# Minibinder substitutions at the phenylalanine-rich face of an archaeal VapC toxin

A phenylalanine, the second in an unbroken run of four, was the landmark of this site on an archaeal VapC family toxin from a type II toxin-antitoxin system. Acidic residues lay around it, and an 86-residue minibinder addressed the surface with two helices. The structures and outcomes here were computed, so even the plausible effects remain untested by experiment.

Target sequence: MKNIYLDTNAFYFFFFEHSEYTRGIKKVFEKMQEGEYKGITNCLTLDELAYVILMRLIERKYRKHPMKVLRESRSVILEFVSDIQEIFDVVFSFDNLEIMGADENIVGLIPIVMDENLLLPRDCIHLRTMLDCDCDLILSTDADFDHIKDIKRLKPEEI

Starting binder: RKMSEKEWERVKELIESIVEIVARGLLRRGLSLEELKEIVRYHAKRILRLYDVDIDEDSEAYKIVIEMFIIALSEMGDYTPEELEN

Here is the predicted structure of the unmutated complex.
């Protein structure tokens, strides 16, 4: 079973179809369900996922920039609570997925990881989580990790 | 606003994948048959809502998703389709 780190956009494009990415992501998730991969991610990934999905759903319903909608009425978030819950229910139902925590120890390493790897703070948590799990493979549409030695990105569009 | 047939087919494929994931997760929980049937109806509606699809229990889409759950649970678990039907 090969460890694979799942970035926020892997989950996002699983739920919201994209002509270039979704097919490859589904193939990886099928391999994870079958036990070929051990999926690894962080609680931060779920926070990021909830945020981007909420913004997508607000924009879809109101046809406006989501932050404008929320500034006019914060109570709009209540319309989407059940949608976010269903997304989490699905994610928590995956076989062979381990969701790691982000505690003081990992967060405290952000400056060191930033300095050594030229990463923005949130990506530092993802990289540290990969390292703590002996994980050198990441499923992502984002090139932010491509300059990091010994990390390989599995690109959904190439699968 | 009406979903095209091609768009519905792609959404249906995503929904089927989600149903298989959720069904396997539900089987791990040790639910009674009554609990399982209720939670299946709950998820069917919420999955359809996620894709802006009509969640009326009389809708064709709802019936399709319920059938997906019945198939998945009967193939993965120790249930017959008849036990899972209302």
């Amino acid at each position: 079973m090969k460890n694979i780190y799942l970035d926020t956009n892997a989950f996002y494009f699983f739920f919201f179809e994209h002509s270039e990415y979704t097919r490859g992501i589904k193939k990886v998730f099928e391999k994870m369900q079958e036990g070929e991969y051990k999926g690894i991610t962080n609680c931060l990934t779920l926070d990021e996922l909830a945020y981007v999905i909420l913004m997508r759903l607000i924009e879809r319903k109101y046809r406006k920039h989501p932050m404008k909608v929320l500034r006019e009425s914060r109570s709009v978030i209540l319309e989407f609570v059940s949608d976010i819950q269903e997304i989490f229910d699905v994610v928590f139902s995956f076989d062979n997925l381990e969701i790691m925590g982000a505690d003081e120890n990992i967060v405290g390493l952000i400056p060191i990881v930033m300095d050594e790897n030229l990463l923005l703070p949130r990506d530092c948590i993802h990289l540290r989580t990969m390292l703590d799990c002996d994980c050198d493979l990441i499923l992502s549409t984002d090139a932010d990790f491509d300059h990091i030695k010994d990390i390989k990105r599995l690109k959904p569009e190439e699968i | 606003r009406k979903m095209s047939e091609k768009e519905w087919e792609r959404v249906k494929e995503l929904i089927e994948s989600i149903v298989e994931i959720v069904a396997r997760g539900l089987l791990r929980r040790g639910l009674s048959l009554e609990e399982l049937k209720e939670i299946v109806r709950y998820h069917a509606k919420r999955i359809l809502r996620l894709y802006d699809v009509d969640i009326d229990e009389d809708s064709e889409a709802y019936k399709i998703v319920i059938e997906m759950f019945i198939i998945a649970l009967s193939e993965m678990g120790d249930y017959t389709p008849e036990e899972l039907e209302n």

Each trial was built on and compared with the reference, meaning the best design up to that point. All substitutions were in the binder.

## The two helices across the site

Trial 1 was p.Ile21Glu/p.Arg24Lys. Ile21 had rested against target Phe14, Ser93 and Phe94, and Arg24 had formed a salt bridge with target Asp95. Predicted engagement fell far below the reference, and no reliable pose emerged. Lysine kept the positive charge, so a carboxylate among aromatic rings was the likelier problem, though the pair was not separated.

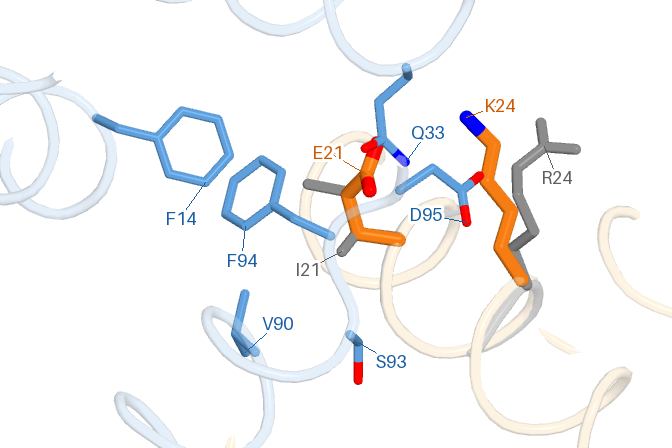
Binder p.Ile21Glu/p.Arg24Lys overlaid on the reference pose near target Phe14, Phe94 and Asp95, with old side chains gray, new ones orange and target residues blue. Here and below, any dashes link polar atoms that lie close in one sampled model; the text goes by what most predictions agree on, which may be fewer bonds.

Trial 2, p.Leu14Gln/p.Ile47Lys, replaced residues lying against target Glu17 and Glu86, respectively. The prediction was sharply down, with no dependable docking. Both substitutions traded hydrocarbon for a polar end, suggesting that a nearby glutamate did not guarantee a welcome for polar groups.

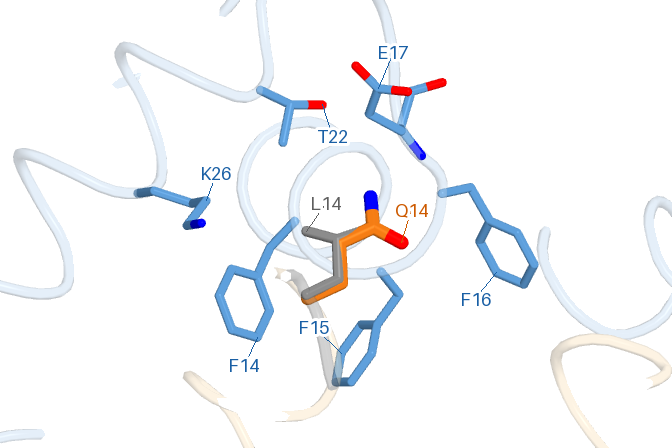
Binder p.Leu14Gln overlaid on the reference pose beside target Phe15, Glu17 and Lys26.

Trial 3 was p.His43Tyr/p.Tyr51Met. His43 had hydrogen-bonded to target Glu86 and touched Asp89, while Tyr51 had met target Phe15 through packing and a backbone hydrogen bond. For predicted binding, this was a long step backward, and the complex was uncertain. Methionine lacked the hydroxyl, and tyrosine may have been too long to replace histidine.

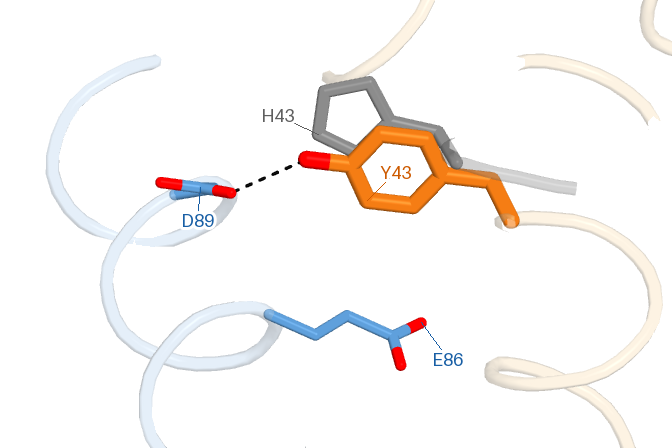
Binder p.His43Tyr beside target Glu86 and Asp89.

Trial 4, p.Arg10Trp/p.Arg28Val, changed arginines that had formed salt bridges with target Glu17 and Asp95, respectively. Arg28 had also hydrogen-bonded to the backbone of target Ser93. Modelled binding deteriorated severely, leaving no credible placement. Neither replacement could pair with an acid, but their separate costs were unknown.

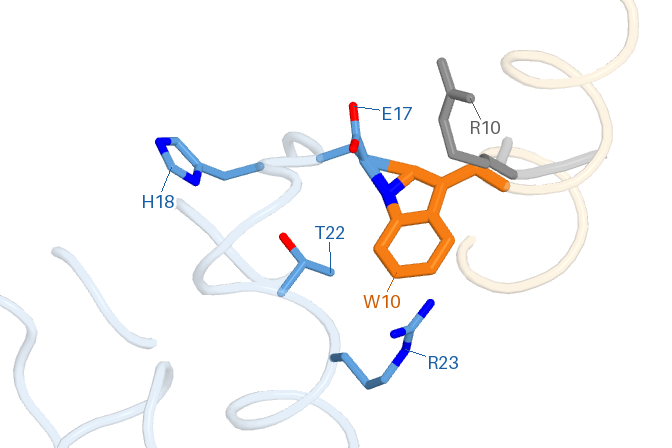
Binder p.Arg10Trp near target Glu17, His18 and Thr22.

Trial 5 was p.Glu13Trp/p.Ile21Tyr/p.Gly25His. Glu13 and Gly25 had only grazed target Lys26 and Ser93, while Ile21 had sat against target Phe14, Ser93 and Phe94. The binder's predicted hold was much weaker, and its position could not be trusted. So many new rings may have kept helix 1 from seating.

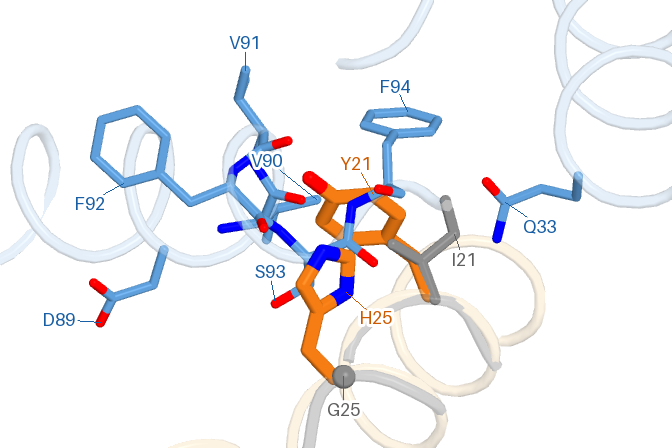
Binder p.Ile21Tyr/p.Gly25His overlaid on the reference pose near target Val90, Ser93 and Phe94.

Trial 6, p.Arg24Tyr/p.Ile47Arg, altered the salt bridge to target Asp95 and the packing against target Glu86. The model registered a major regression, with no settled binding mode. Losing the charge at binder position 24, or forcing one into position 47, could have been responsible.

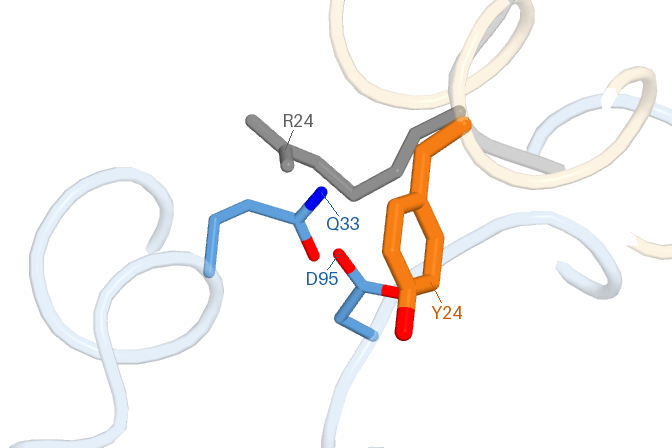
Binder p.Arg24Tyr overlaid on the reference pose near target Gln33 and Asp95.

Trial 7 was p.Glu13Trp/p.Leu14Tyr/p.Ile47Arg. The original residues had brushed target Lys26, leaned on Glu17 and leaned on Glu86, in that order. Computed engagement was greatly reduced, again without a reliable pose. Every variant with a positive charge at binder position 47 had now fared badly, though always alongside other substitutions.

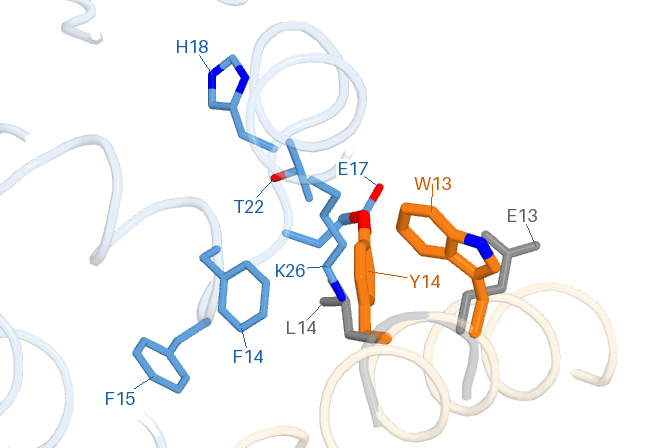
Binder p.Glu13Trp/p.Leu14Tyr near target Phe14, Glu17 and Lys26.

## Around target Glu86, Val90 and Asp95

Trial 8 was p.Ile47Leu, at the helix 2 residue lying against target Glu86. The call was that predicted binding went up, and this became the reference. Leu47 touched the same glutamate, so the contacts did not explain the gain. Leucine favors helices more than isoleucine does, and its branching may also have fitted better.

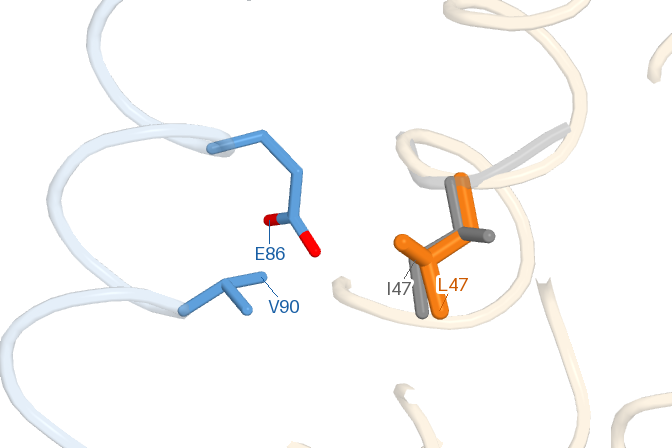
Binder p.Ile47Leu beside target Glu86 and Val90.

Trial 9 was p.Ile18Trp/p.Arg28Gln. Ile18 had nestled among target Phe14, Phe15 and Val90, and Arg28 had linked to target Ser93 and Asp95. In modelled binding, this was a large setback that left the docking unresolved. Tryptophan may have overfilled the hydrophobic patch, while glutamine offered neither arginine's reach nor its charge.

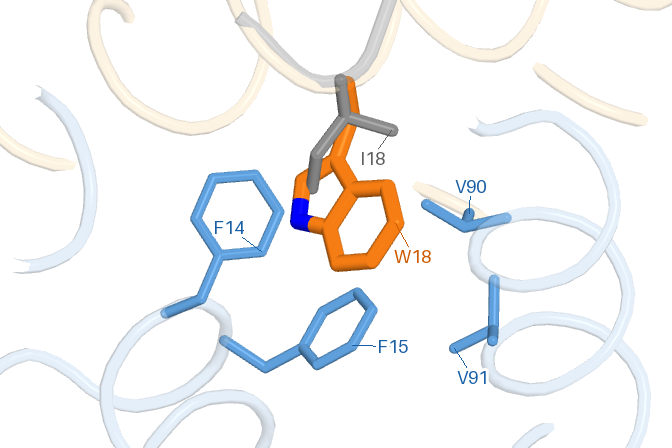
Binder p.Ile18Trp overlaid on the reference pose among target Phe14, Phe15 and Val90.

Trial 10 was p.Arg24Asn/p.Arg46Tyr. Arg24 had paired with target Asp95, while Arg46 had paired with target Glu86, touched Gln85 and hydrogen-bonded to the Ser82 backbone. Predicted binding deteriorated. Asn24 hydrogen-bonded to target Asp95, and Tyr46 lay against target Ser82 and Glu86. Elsewhere, binder Arg49 gained a backbone hydrogen bond to target Arg60, and binder Leu50 reached target Phe16. These apparently did not compensate for the lost salt bridges or the added ring.

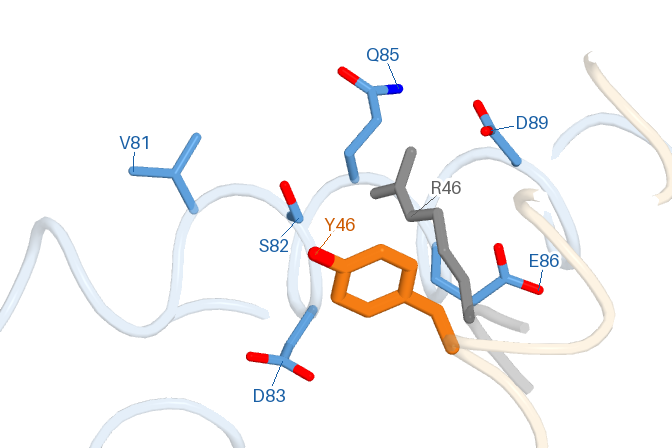
Binder p.Arg46Tyr beside target Ser82, Gln85 and Glu86.

Trial 11, p.Arg28Leu, changed only the arginine that had bonded to the target's Ser93 backbone and Asp95 carboxylate. The expected hold was far weaker, with no convincing complex. This isolated Arg28 as important, probably because its guanidinium served both partners. Its loss might also have sufficed to sink trials 4 and 9.

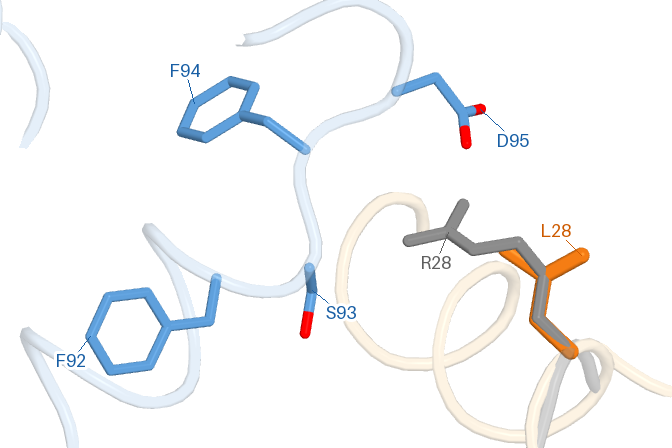
Binder p.Arg28Leu overlaid on the reference pose near target Ser93 and Asp95.

Trial 12 was p.Leu47Ala/p.Leu50Ile. Leu47 had rested on target Glu86, and Leu50 had touched target Ile87 while its backbone hydrogen-bonded to target Arg60. The prediction showed a steep regression and no trustworthy orientation. Alanine may have left a gap, and beta-branched isoleucine may have disturbed the end of helix 2.

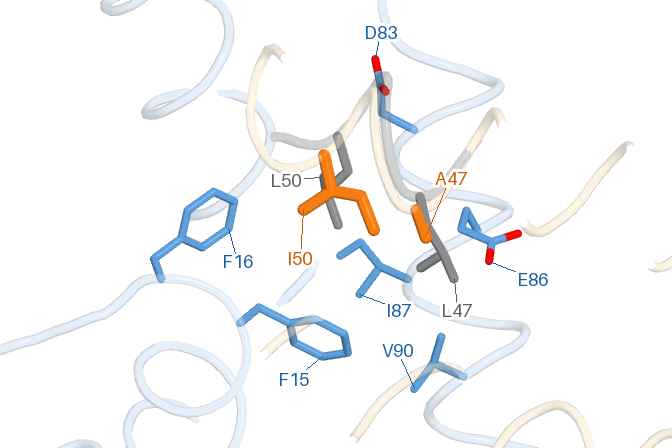
Binder p.Leu47Ala/p.Leu50Ile near target Phe16, Glu86 and Ile87.

## The phenylalanine run and the rim

Trial 13 was p.Leu14Met/p.Ser17Thr. In the current reference, Leu14 had only skimmed target Phe14, Phe15, Glu17, Thr22 and Lys26, while Ser17 had touched target Phe14. Predicted engagement improved, and both substitutions were carried forward. Met14 packed against target Phe15, and Thr17 stayed on target Phe14. Methionine's flexible reach and threonine's extra methyl could each have tightened the fit.

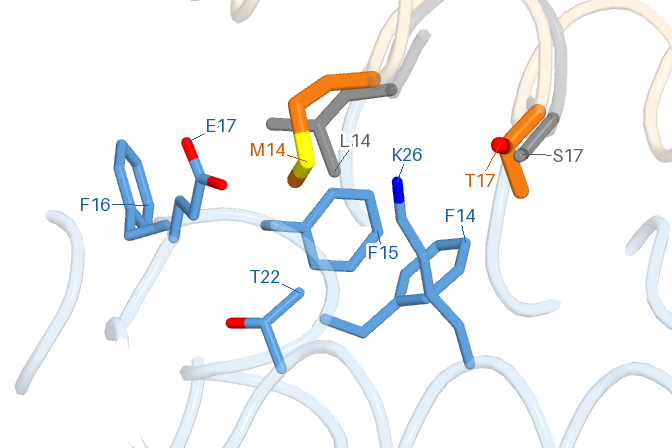
Binder p.Leu14Met/p.Ser17Thr beside target Phe14, Phe15 and Lys26.

Trial 14, p.Arg10Lys, changed the salt-bridge partner of target Glu17. The computed result was flat, and the reference kept arginine. Lys10 made only glancing contact with the glutamate, suggesting that this bridge contributed little, at least while a positive charge remained nearby.

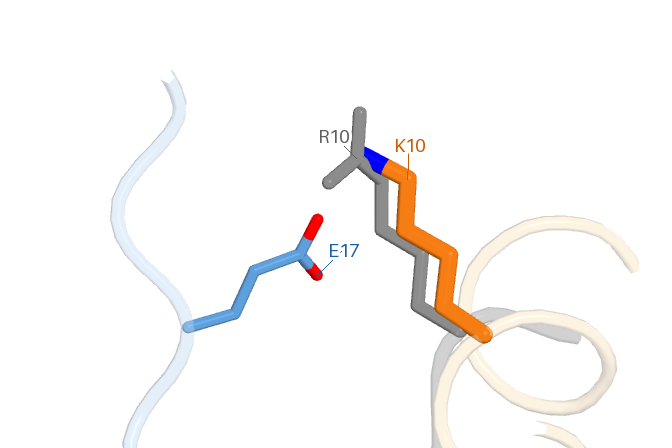
Binder p.Arg10Lys beside target Glu17.

Trial 15, p.Ile39Gln/p.Ile55Asp, involved a helix 2 residue and a loop residue, neither in steady contact with the target. For predicted binding it was an improvement, and it became the reference. Both replacements also stayed clear of the target, although binder His43 picked up packing against target Asp89. An indirect effect on the binder's fold was possible, but the contacts offered little explanation.

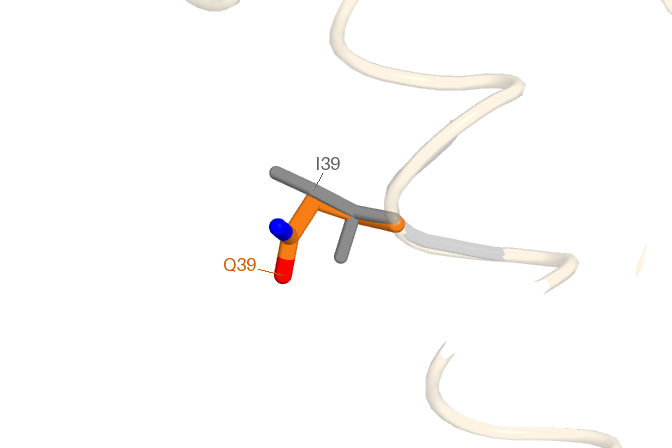
Binder p.Ile39Gln, with no target residue close enough to draw.

Trial 16 was p.Thr17Gln/p.Tyr42Trp. Thr17 had lain against target Phe14 and Lys26, and Tyr42 had grazed target Gln85, Glu86 and Asp89. Modelled binding declined. Gln17 kept the same partners, Trp42 packed on target Gln85, and the extra contacts with target Arg60 and Phe16 from trial 10 reappeared. Added contact thus did not ensure a gain, perhaps because the larger side chains fitted less comfortably.

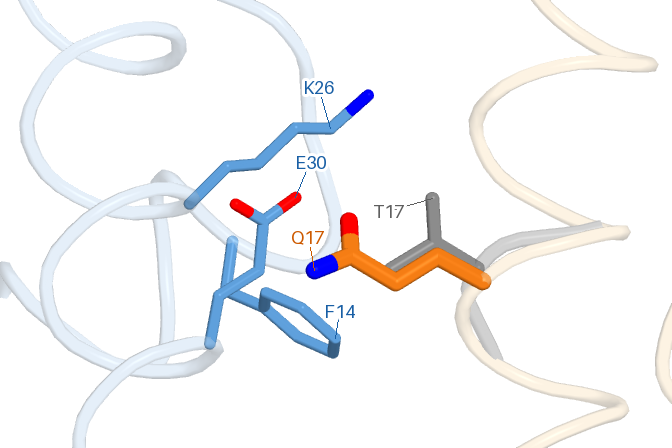
Binder p.Thr17Gln near target Phe14, Lys26 and Glu30.

Trial 17 was p.Lys2Pro/p.Ile21Val/p.Arg29Gln. Of the old residues, only Ile21 had consistently touched the target, at Phe14, Ser93 and Phe94. The predicted hold was essentially unchanged, and none of these was adopted. Val21 kept target Ser93 and Phe94 but lost Phe14, while Pro2 and Gln29 made no lasting contact. A smaller aliphatic residue seemed acceptable at position 21.

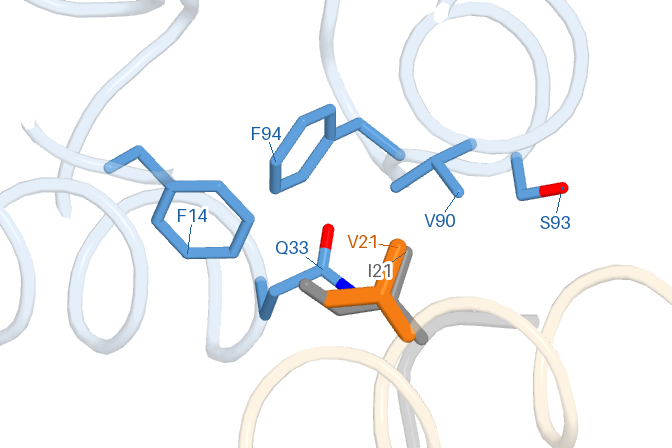
Binder p.Ile21Val near target Phe14, Ser93 and Phe94.

Trial 18 was p.Ile21Val/p.Tyr42His/p.Arg46Gly. Ile21 had the same partners as before, Tyr42 had skimmed target Gln85, Glu86 and Asp89, and Arg46 by now only packed against target Ser82 and Glu86. The model registered an improvement, and all three were kept. Val21 again touched target Ser93 and Phe94, His42 had no steady partner, Gly46 scarcely reached target Glu86, and binder Leu50 gained target Phe16. Since valine had appeared in a neutral trial, reduced bulk at positions 42 and 46 was a plausible but unisolated cause.

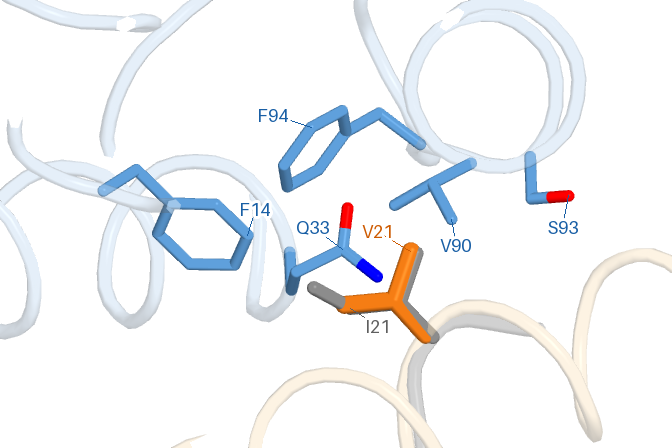
Binder p.Ile21Val beside target Val90, Ser93 and Phe94.

## The whole interface

The trial 18 design was the best overall, predicted to bind far better than the start and with a confidently modelled interface. It carried p.Leu14Met/p.Ser17Thr/p.Ile21Val/p.Ile39Gln/p.Tyr42His/p.Arg46Gly/p.Ile47Leu/p.Ile55Asp.

Final binder: RKMSEKEWERVKEMIETIVEVVARGLLRRGLSLEELKEQVRHHAKGLLRLYDVDDDEDSEAYKIVIEMFIIALSEMGDYTPEELEN

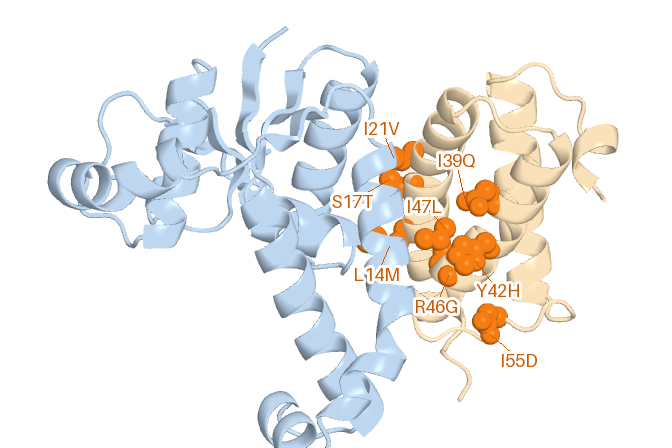
The final complex, with the target pale blue, the binder pale orange and side chains differing from the start as orange spheres.

On helix 1, the predictions favored modest, largely nonpolar side chains. Binder Met14, Thr17, Ile18, Val21 and Val22 together covered target Phe14, Phe15, Phe16, Val90 and Phe94. Arg28, facing target Ser93 and Asp95, was the best-supported polar anchor. Arg24 shared that aspartate, whereas position 10 accepted either arginine or lysine.

On helix 2, they favored leucine at position 47 against target Glu86 and, more tentatively, smaller residues at 42 and 46. The final model also retained binder His43 on target Glu86, Arg49 on Asp83, Leu50 on Phe16 and Ile87, and Tyr51 on Phe15, though none was tested alone.

The predictions argued most directly against removing binder Arg28. On the weaker evidence of combined substitutions, they also disfavored charge at binder positions 21 and 47, and large aromatic rings at 14, 18 and 21, even though the target surface was itself rich in aromatics.